# Mutating a minibinder against a MurR/RpiR family regulator

The target is a MurR/RpiR family transcriptional regulator from Mesorhizobium.

Target sequence: MKSLGLKDKPKSLHEIKTAIAKREVRLSPALEKVARQALERPEIVAFESAAEIANRCSVSTTALTRLARCFGFSTFREMKKVFQDNLRSGSARFATQAPKIVRSVQPG

Starting binder: SRKVRRFFRKLDEKIKELAKAKNPKEVEQQIFVVFLDGLFEMGLKEFYKVFEKYLLKYLKKAAKKYGVPFRKLLKVYEEMEDMLEQVMKNQ

Backbone model:
Amino acid sequence: MKSLGLKDKPKSLHEIKTAIAKREVRLSPALEKVARQALERPEIVAFESAAEIANRCSVSTTALTRLARCFGFSTFREMKKVFQDNLRSGSARFATQAPKIVRSVQPG
Amino acid sequence: SRKVRRFFRKLDEKIKELAKAKNPKEVEQQIFVVFLDGLFEMGLKEFYKVFEKYLLKYLKKAAKKYGVPFRKLLKVYEEMEDMLEQVMKNQ
């Protein structure tokens, strides 16, 4: 049986940004601040442990889990992987860029 | 440490692959991804120590070992250096 909530968890940073912009996710003020910090410096989410990120944002690691669940992830680790994959595909800083169609979205 | 040895083992395999590559740029991009995976496993502080103290010396040795132009590996190293510098904001 198909899930009645047909929104899939985001597969890219662009989809996370879009979900916020289109109000497809509702975030408390505290969680919105964390999401904004994460999107401003996605490398921090990709590189640092959940504890380090929580400390940097002045929230608990439980809050990071709640943030991830707002987007449909089961864990913060799942959400973190999207940020890491963004860096992996966005290594265009070094190599030939992805096709131009994808360039406006940034991830390759 | 085990994370450091795994990192260099994966790196060695990719540099060997680069020596045989029909598309060297694709393998160079994969080498950068190996650096990223090392960073993700070790964390920023431990990876930075490895990067600063050991990585460049290893790349010089691996380039000679596999007959890969060192400049190709140096370019990947410099891209990671730029990323780390931006993340650290210490310089």

All structures and outcomes here come from computation, not from laboratory measurement.

## Candidate 1

Problem: The starting binder has no reliable placement on the target, so its contacts are unknown. What do Glu28→Tyr and Phe40→Leu, both in its helix 2, do?

Solution: They bring a predicted loss. The placement stays uncertain, and neither mutation can be singled out.

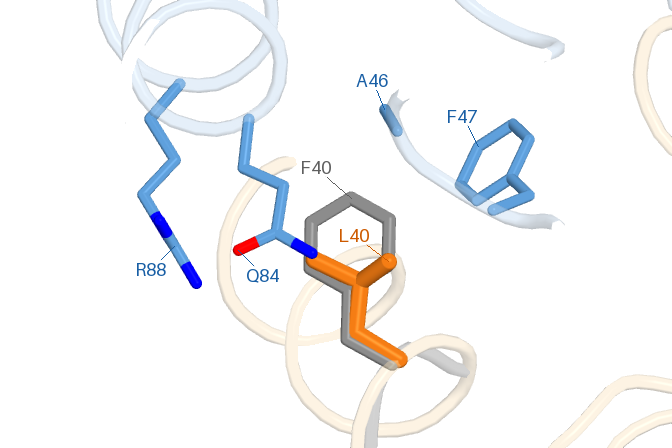
Phe40→Leu near target Ala46, Phe47, Gln84 and Arg88, with the old side chain gray, the new one orange and target residues blue. Dashes in these pictures mark polar contacts in a single prediction; only those that persist from model to model count as bonds in the text.

## Candidate 2

Problem: How does the starting binder respond to Phe40→Val with Glu79→Thr in helix 4?

Solution: The predicted effect is negative. No dependable contacts explain it, though both new residues are beta-branched, which helices tend to disfavor.

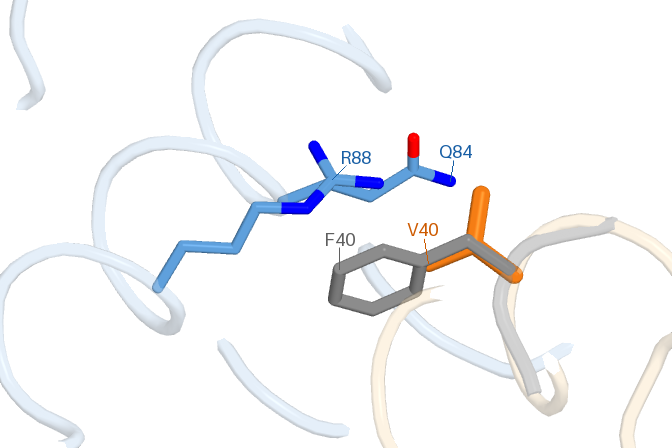
Phe40→Val beside target Gln84 and Arg88.

## Candidate 3

Problem: What about Phe40→Met alone, exchanging a ring for a flexible hydrophobic chain?

Solution: This is computed to be unfavorable. The placement remains unresolved, but hydrophobicity alone seems insufficient here.

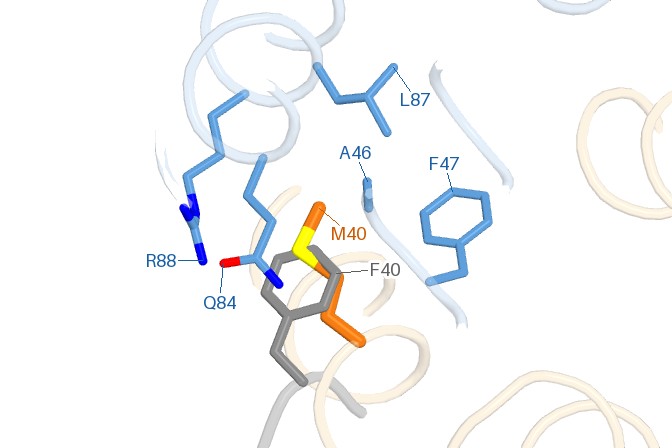
Phe40→Met among target Ala46, Phe47, Gln84, Leu87 and Arg88.

## Candidate 4

Problem: Does reversing a charge late in helix 4, Lys89→Asp, matter?

Solution: The predicted effect is neutral. No clear binding mode emerges, and the mutation is not kept.

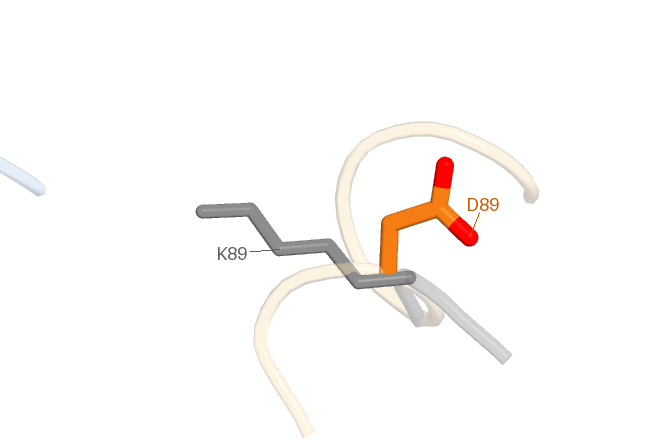
Lys89→Asp, with no target residue near enough to draw.

## Candidate 5

Problem: What if Phe32→Leu and Leu36→Phe move an aromatic ring one turn along helix 2?

Solution: The swap gives a predicted loss, without trustworthy contacts. Composition is unchanged, so the location of each shape probably matters.

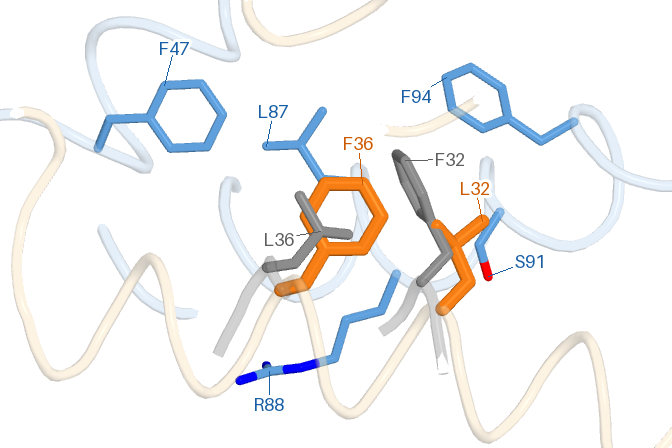
Phe32→Leu and Leu36→Phe with target Phe47, Leu87, Arg88 and Phe94.

## Candidate 6

Problem: How does Glu28→Leu fare alongside Met83→Phe and Val87→Ala in helix 4?

Solution: The trio is computed to be unfavorable. With the binder's position unsettled, the cause is unclear.

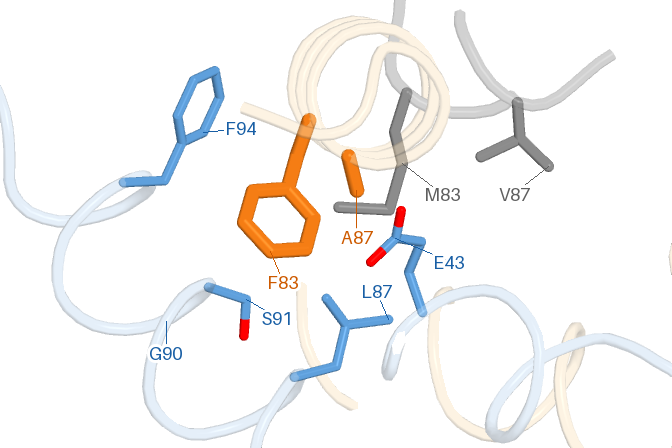
Met83→Phe and Val87→Ala near target Glu43, Leu87 and Phe94.

## Candidate 7

Problem: What follows from Asp37→Val in helix 2 and Val76→Pro in helix 4?

Solution: A predicted loss follows, again with no firm placement. Proline may disrupt the helix, though removing the acid could also contribute.

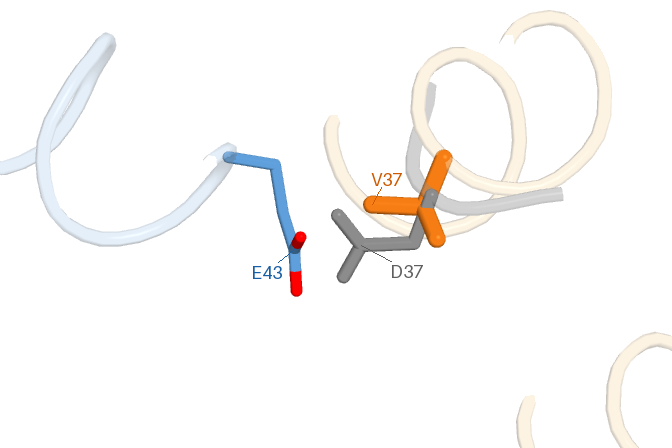
Asp37→Val beside target Glu43.

## Candidate 8

Problem: What happens when Phe40→Glu replaces the ring with an acid?

Solution: The predicted effect is negative. Contacts remain unknown, but four different replacements now suggest that this position prefers phenylalanine.

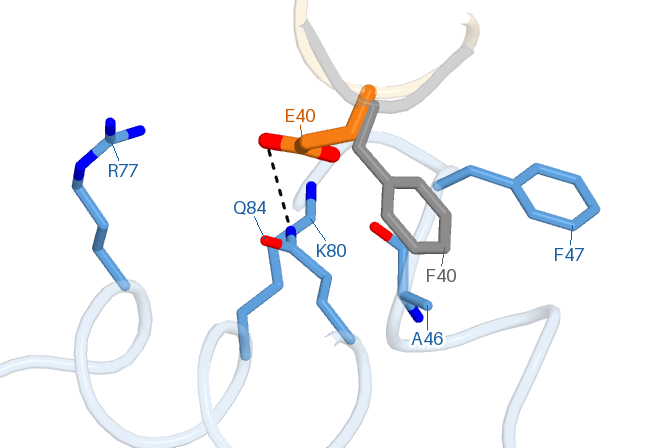
Phe40→Glu with target Phe47, Arg77, Lys80 and Gln84.

## Candidate 9

Problem: Asp37→Glu keeps the charge and adds one methylene. Does that make a difference?

Solution: It is computed to be unfavorable. Side-chain length may matter here, although there is no reliable geometry to show why.

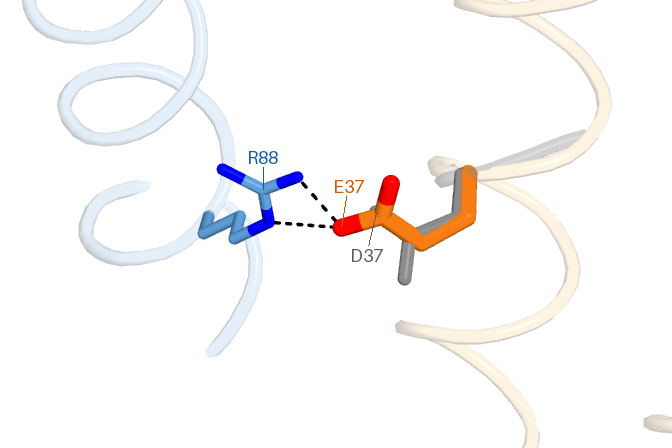
Asp37→Glu beside target Arg88.

## Candidate 10

Problem: What do Leu39→Ala in helix 2 and Gln86→Lys in helix 4 do to the starting binder?

Solution: They yield a predicted gain and become part of the best design so far. The binder now has a defined placement, with Ala39 grazing target Phe47 and Lys86 making no lasting contact. The smaller alanine may let helix 2 settle against the target, but neither mutation is tested alone.

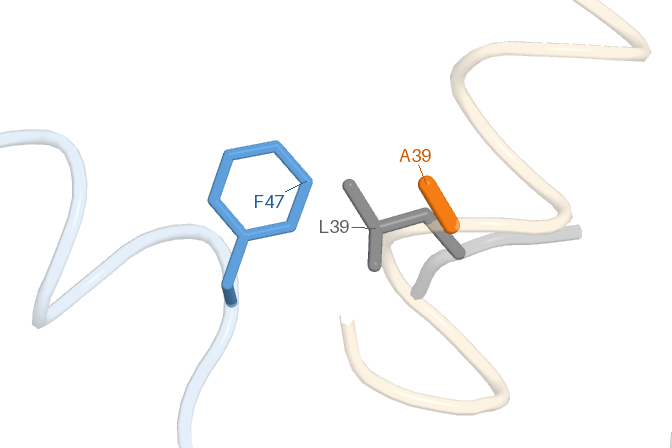
Leu39→Ala beside target Phe47.

## Candidate 11

Problem: Binder Gln29 rests against target Arg93, Ala39 brushes Phe47, and Met88 in helix 4 meets Glu43. What comes of Gln29→Glu, Ala39→Ile and Met88→Glu?

Solution: The predicted effect is negative, and the placement becomes uncertain again. Isoleucine may crowd position 39, as leucine might have, though the other mutations could be responsible.

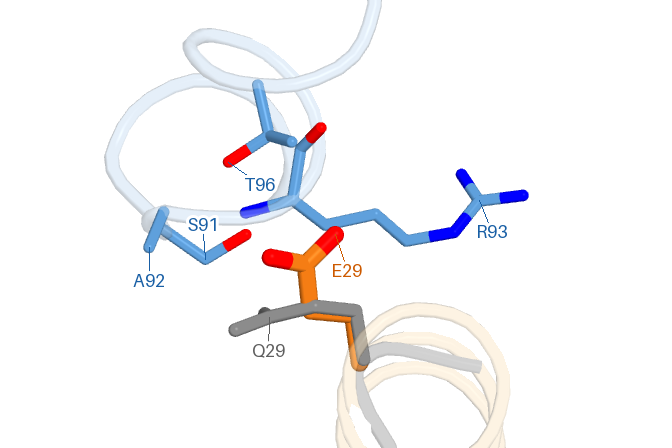
Gln29→Glu overlaid on the earlier placement, near target Ser91, Arg93 and Thr96.

## Candidate 12

Problem: Binder Leu36 lies against target Leu87 and Arg88, while Phe40 touches both of those plus Ala46, Phe47 and Gln84. How do Leu36→Asp and Phe40→Val fare?

Solution: They cause a large predicted loss, leaving no clear binding mode. Adding a charge and shrinking the side chain beside it probably spoils a mostly hydrophobic contact.

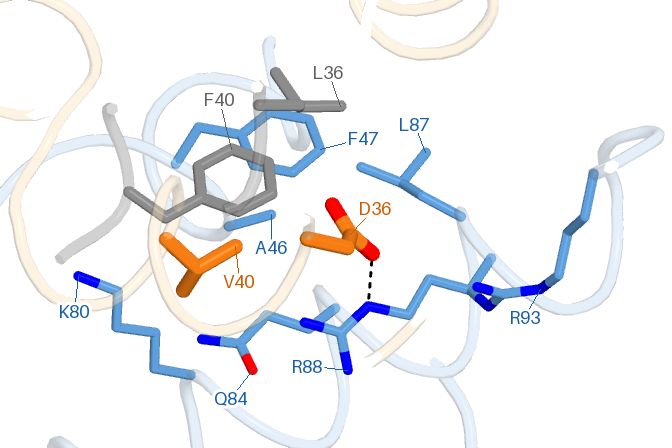
Leu36→Asp and Phe40→Val among target Phe47, Gln84, Leu87 and Arg88.

## Candidate 13

Problem: Binder Gln30 in helix 2 has no consistent target partner. What if Gln30→Tyr accompanies Leu36→Asp, with Phe40 left intact?

Solution: This is computed to be strongly unfavorable, and the defined placement disappears. The shared Leu36→Asp is the likely culprit, since burying a carboxylate against target Leu87 should be costly.

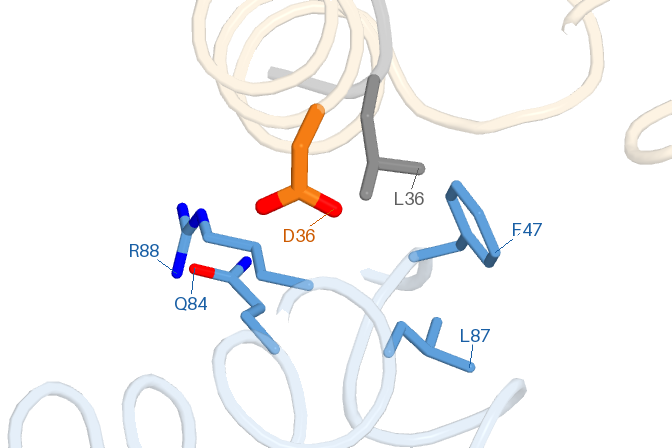
Leu36→Asp overlaid on the earlier placement, with target Phe47, Gln84, Leu87 and Arg88.

## Candidate 14

Problem: Binder Glu78 in helix 4 makes no persistent contact with the target. What does Glu78→Asp do?

Solution: It produces a large predicted gain and is carried forward. The binder shifts, and both Asp78 and Glu81 form salt bridges with target Arg103. Binder Val33 now meets target Arg88, and Met83 reaches target Phe47 as Leu84 leaves it. The shorter acid may favor a better overall seating, spreading the benefit across both helices.

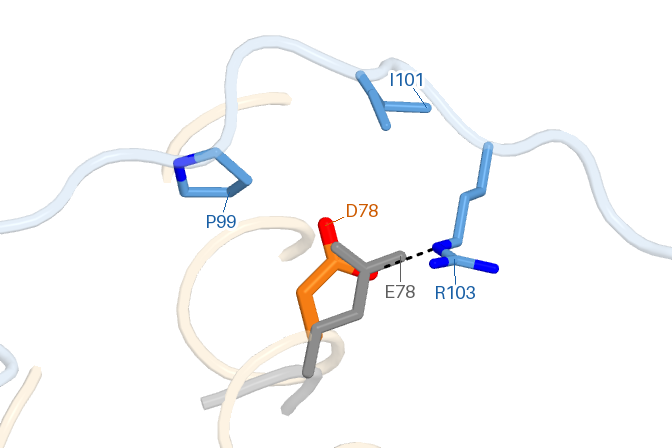
Glu78→Asp near target Pro99, Ile101 and Arg103.

## Candidate 15

Problem: Binder Lys25 in helix 2 lacks a regular partner, Phe40 sits in its patch around target Phe47 and Leu87, and Val87 touches target Glu43 and Phe47. What about Lys25→Phe, Phe40→Lys and Val87→Phe?

Solution: The predicted effect is strongly negative, with no dependable placement. Losing Phe40 is a plausible cause, given its earlier replacements, though extra bulk at binder position 87 may contribute.

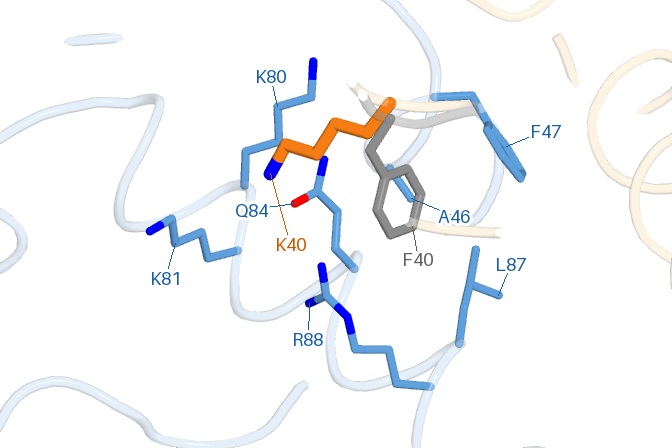
Phe40→Lys overlaid on the earlier placement, among target Phe47, Gln84, Leu87 and Arg88.

## Candidate 16

Problem: Binder Gln29, Leu74 and Lys75 only skim target Arg88, Arg103 and Phe94, respectively. How does Gln29→His fare with Leu74→Lys and Lys75→Phe in helix 4?

Solution: The set is computed to be favorable, and all three join the best design so far. His29 hydrogen-bonds to the backbone of target Arg88 and leans on Phe94, while Phe75 lies against target Arg93 and Phe94. The binder shifts again, Lys74 has no stable contact, and Glu81 loses its bridge to target Arg103. Placing two rings around Phe94 probably outweighs that loss, although the individual contributions are not separated.

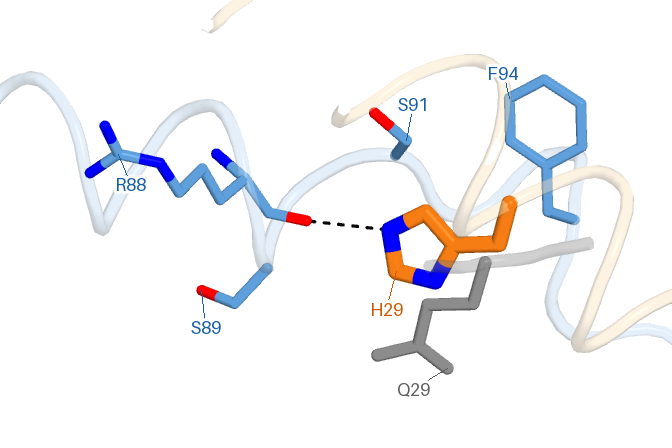
Gln29→His with target Arg88, Ser89, Ser91 and Phe94.

## Candidate 17

Problem: Binder Met83 presses against target Phe47 and Leu87. What does Met83→Phe do by itself?

Solution: Essentially no change is predicted, so methionine stays. Phe83 keeps both partners, but binder Met80 and Val87 lose touch with target Phe47. The ring may simply take over packing from its neighbors.

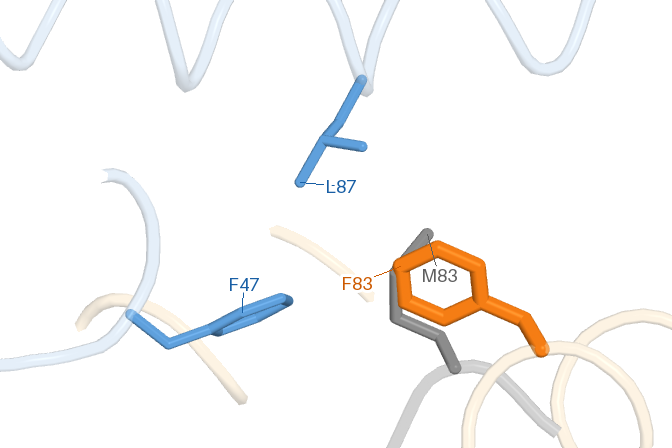
Met83→Phe beside target Phe47 and Leu87.

## Candidate 18

Problem: Binder Asn23, in a loop, brushes target Gln97, Asp37 forms a salt bridge with Arg88, and Val87 contacts Glu43 and Phe47. What results from Asn23→Tyr, Asp37→Arg and Val87→Ile?

Solution: The result is a large predicted loss and an uncertain placement. Arg37 would turn attraction to target Arg88 into repulsion, a likely cause that this combination cannot isolate.

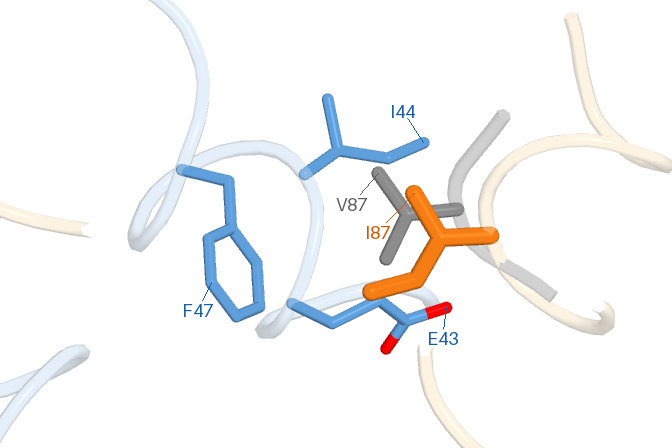
Val87→Ile near target Glu43, Ile44 and Phe47.

## What this target wants from a binder

The best design overall is candidate 16, carrying Gln29→His, Leu39→Ala, Leu74→Lys, Lys75→Phe, Glu78→Asp and Gln86→Lys. It shows a large predicted gain over the start and a confidently modelled interface.

Final binder: SRKVRRFFRKLDEKIKELAKAKNPKEVEHQIFVVFLDGAFEMGLKEFYKVFEKYLLKYLKKAAKKYGVPFRKLKFVYDEMEDMLEKVMKNQ

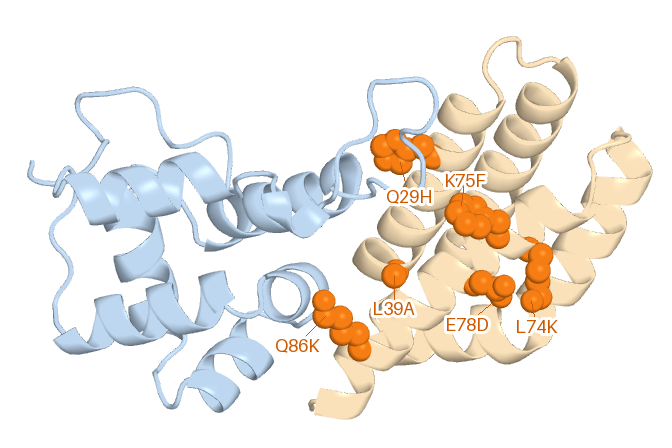
The final complex, with the target pale blue, the binder pale orange and the mutated side chains as orange spheres.

The predictions favor a binder whose helices 2 and 4 cover two hydrophobic patches. Around target Phe47 and Leu87, they favor aromatic Phe40, nonpolar Leu36 and probably a small residue at 39. Binder Met80, Met83 and Val87, with Leu44 from helix 3, complete that patch, and phenylalanine serves about equally well at 83. Around target Phe94, they favor the rings of His29, Phe32 and Phe75, supported by Glu28 and Val76.

Binder acids complement the target's arginines, with Asp37 pairing with Arg88 and Glu79 with Arg93. Aspartate is favored over glutamate at both 37 and 78, although the Arg103 bridges are not among the final contacts.

The predictions argue against replacing Phe40. Less directly, because the evidence comes from combined mutations, they also discourage an acid at 36, a positive charge at 37, bulk at 39 and proline within helix 4.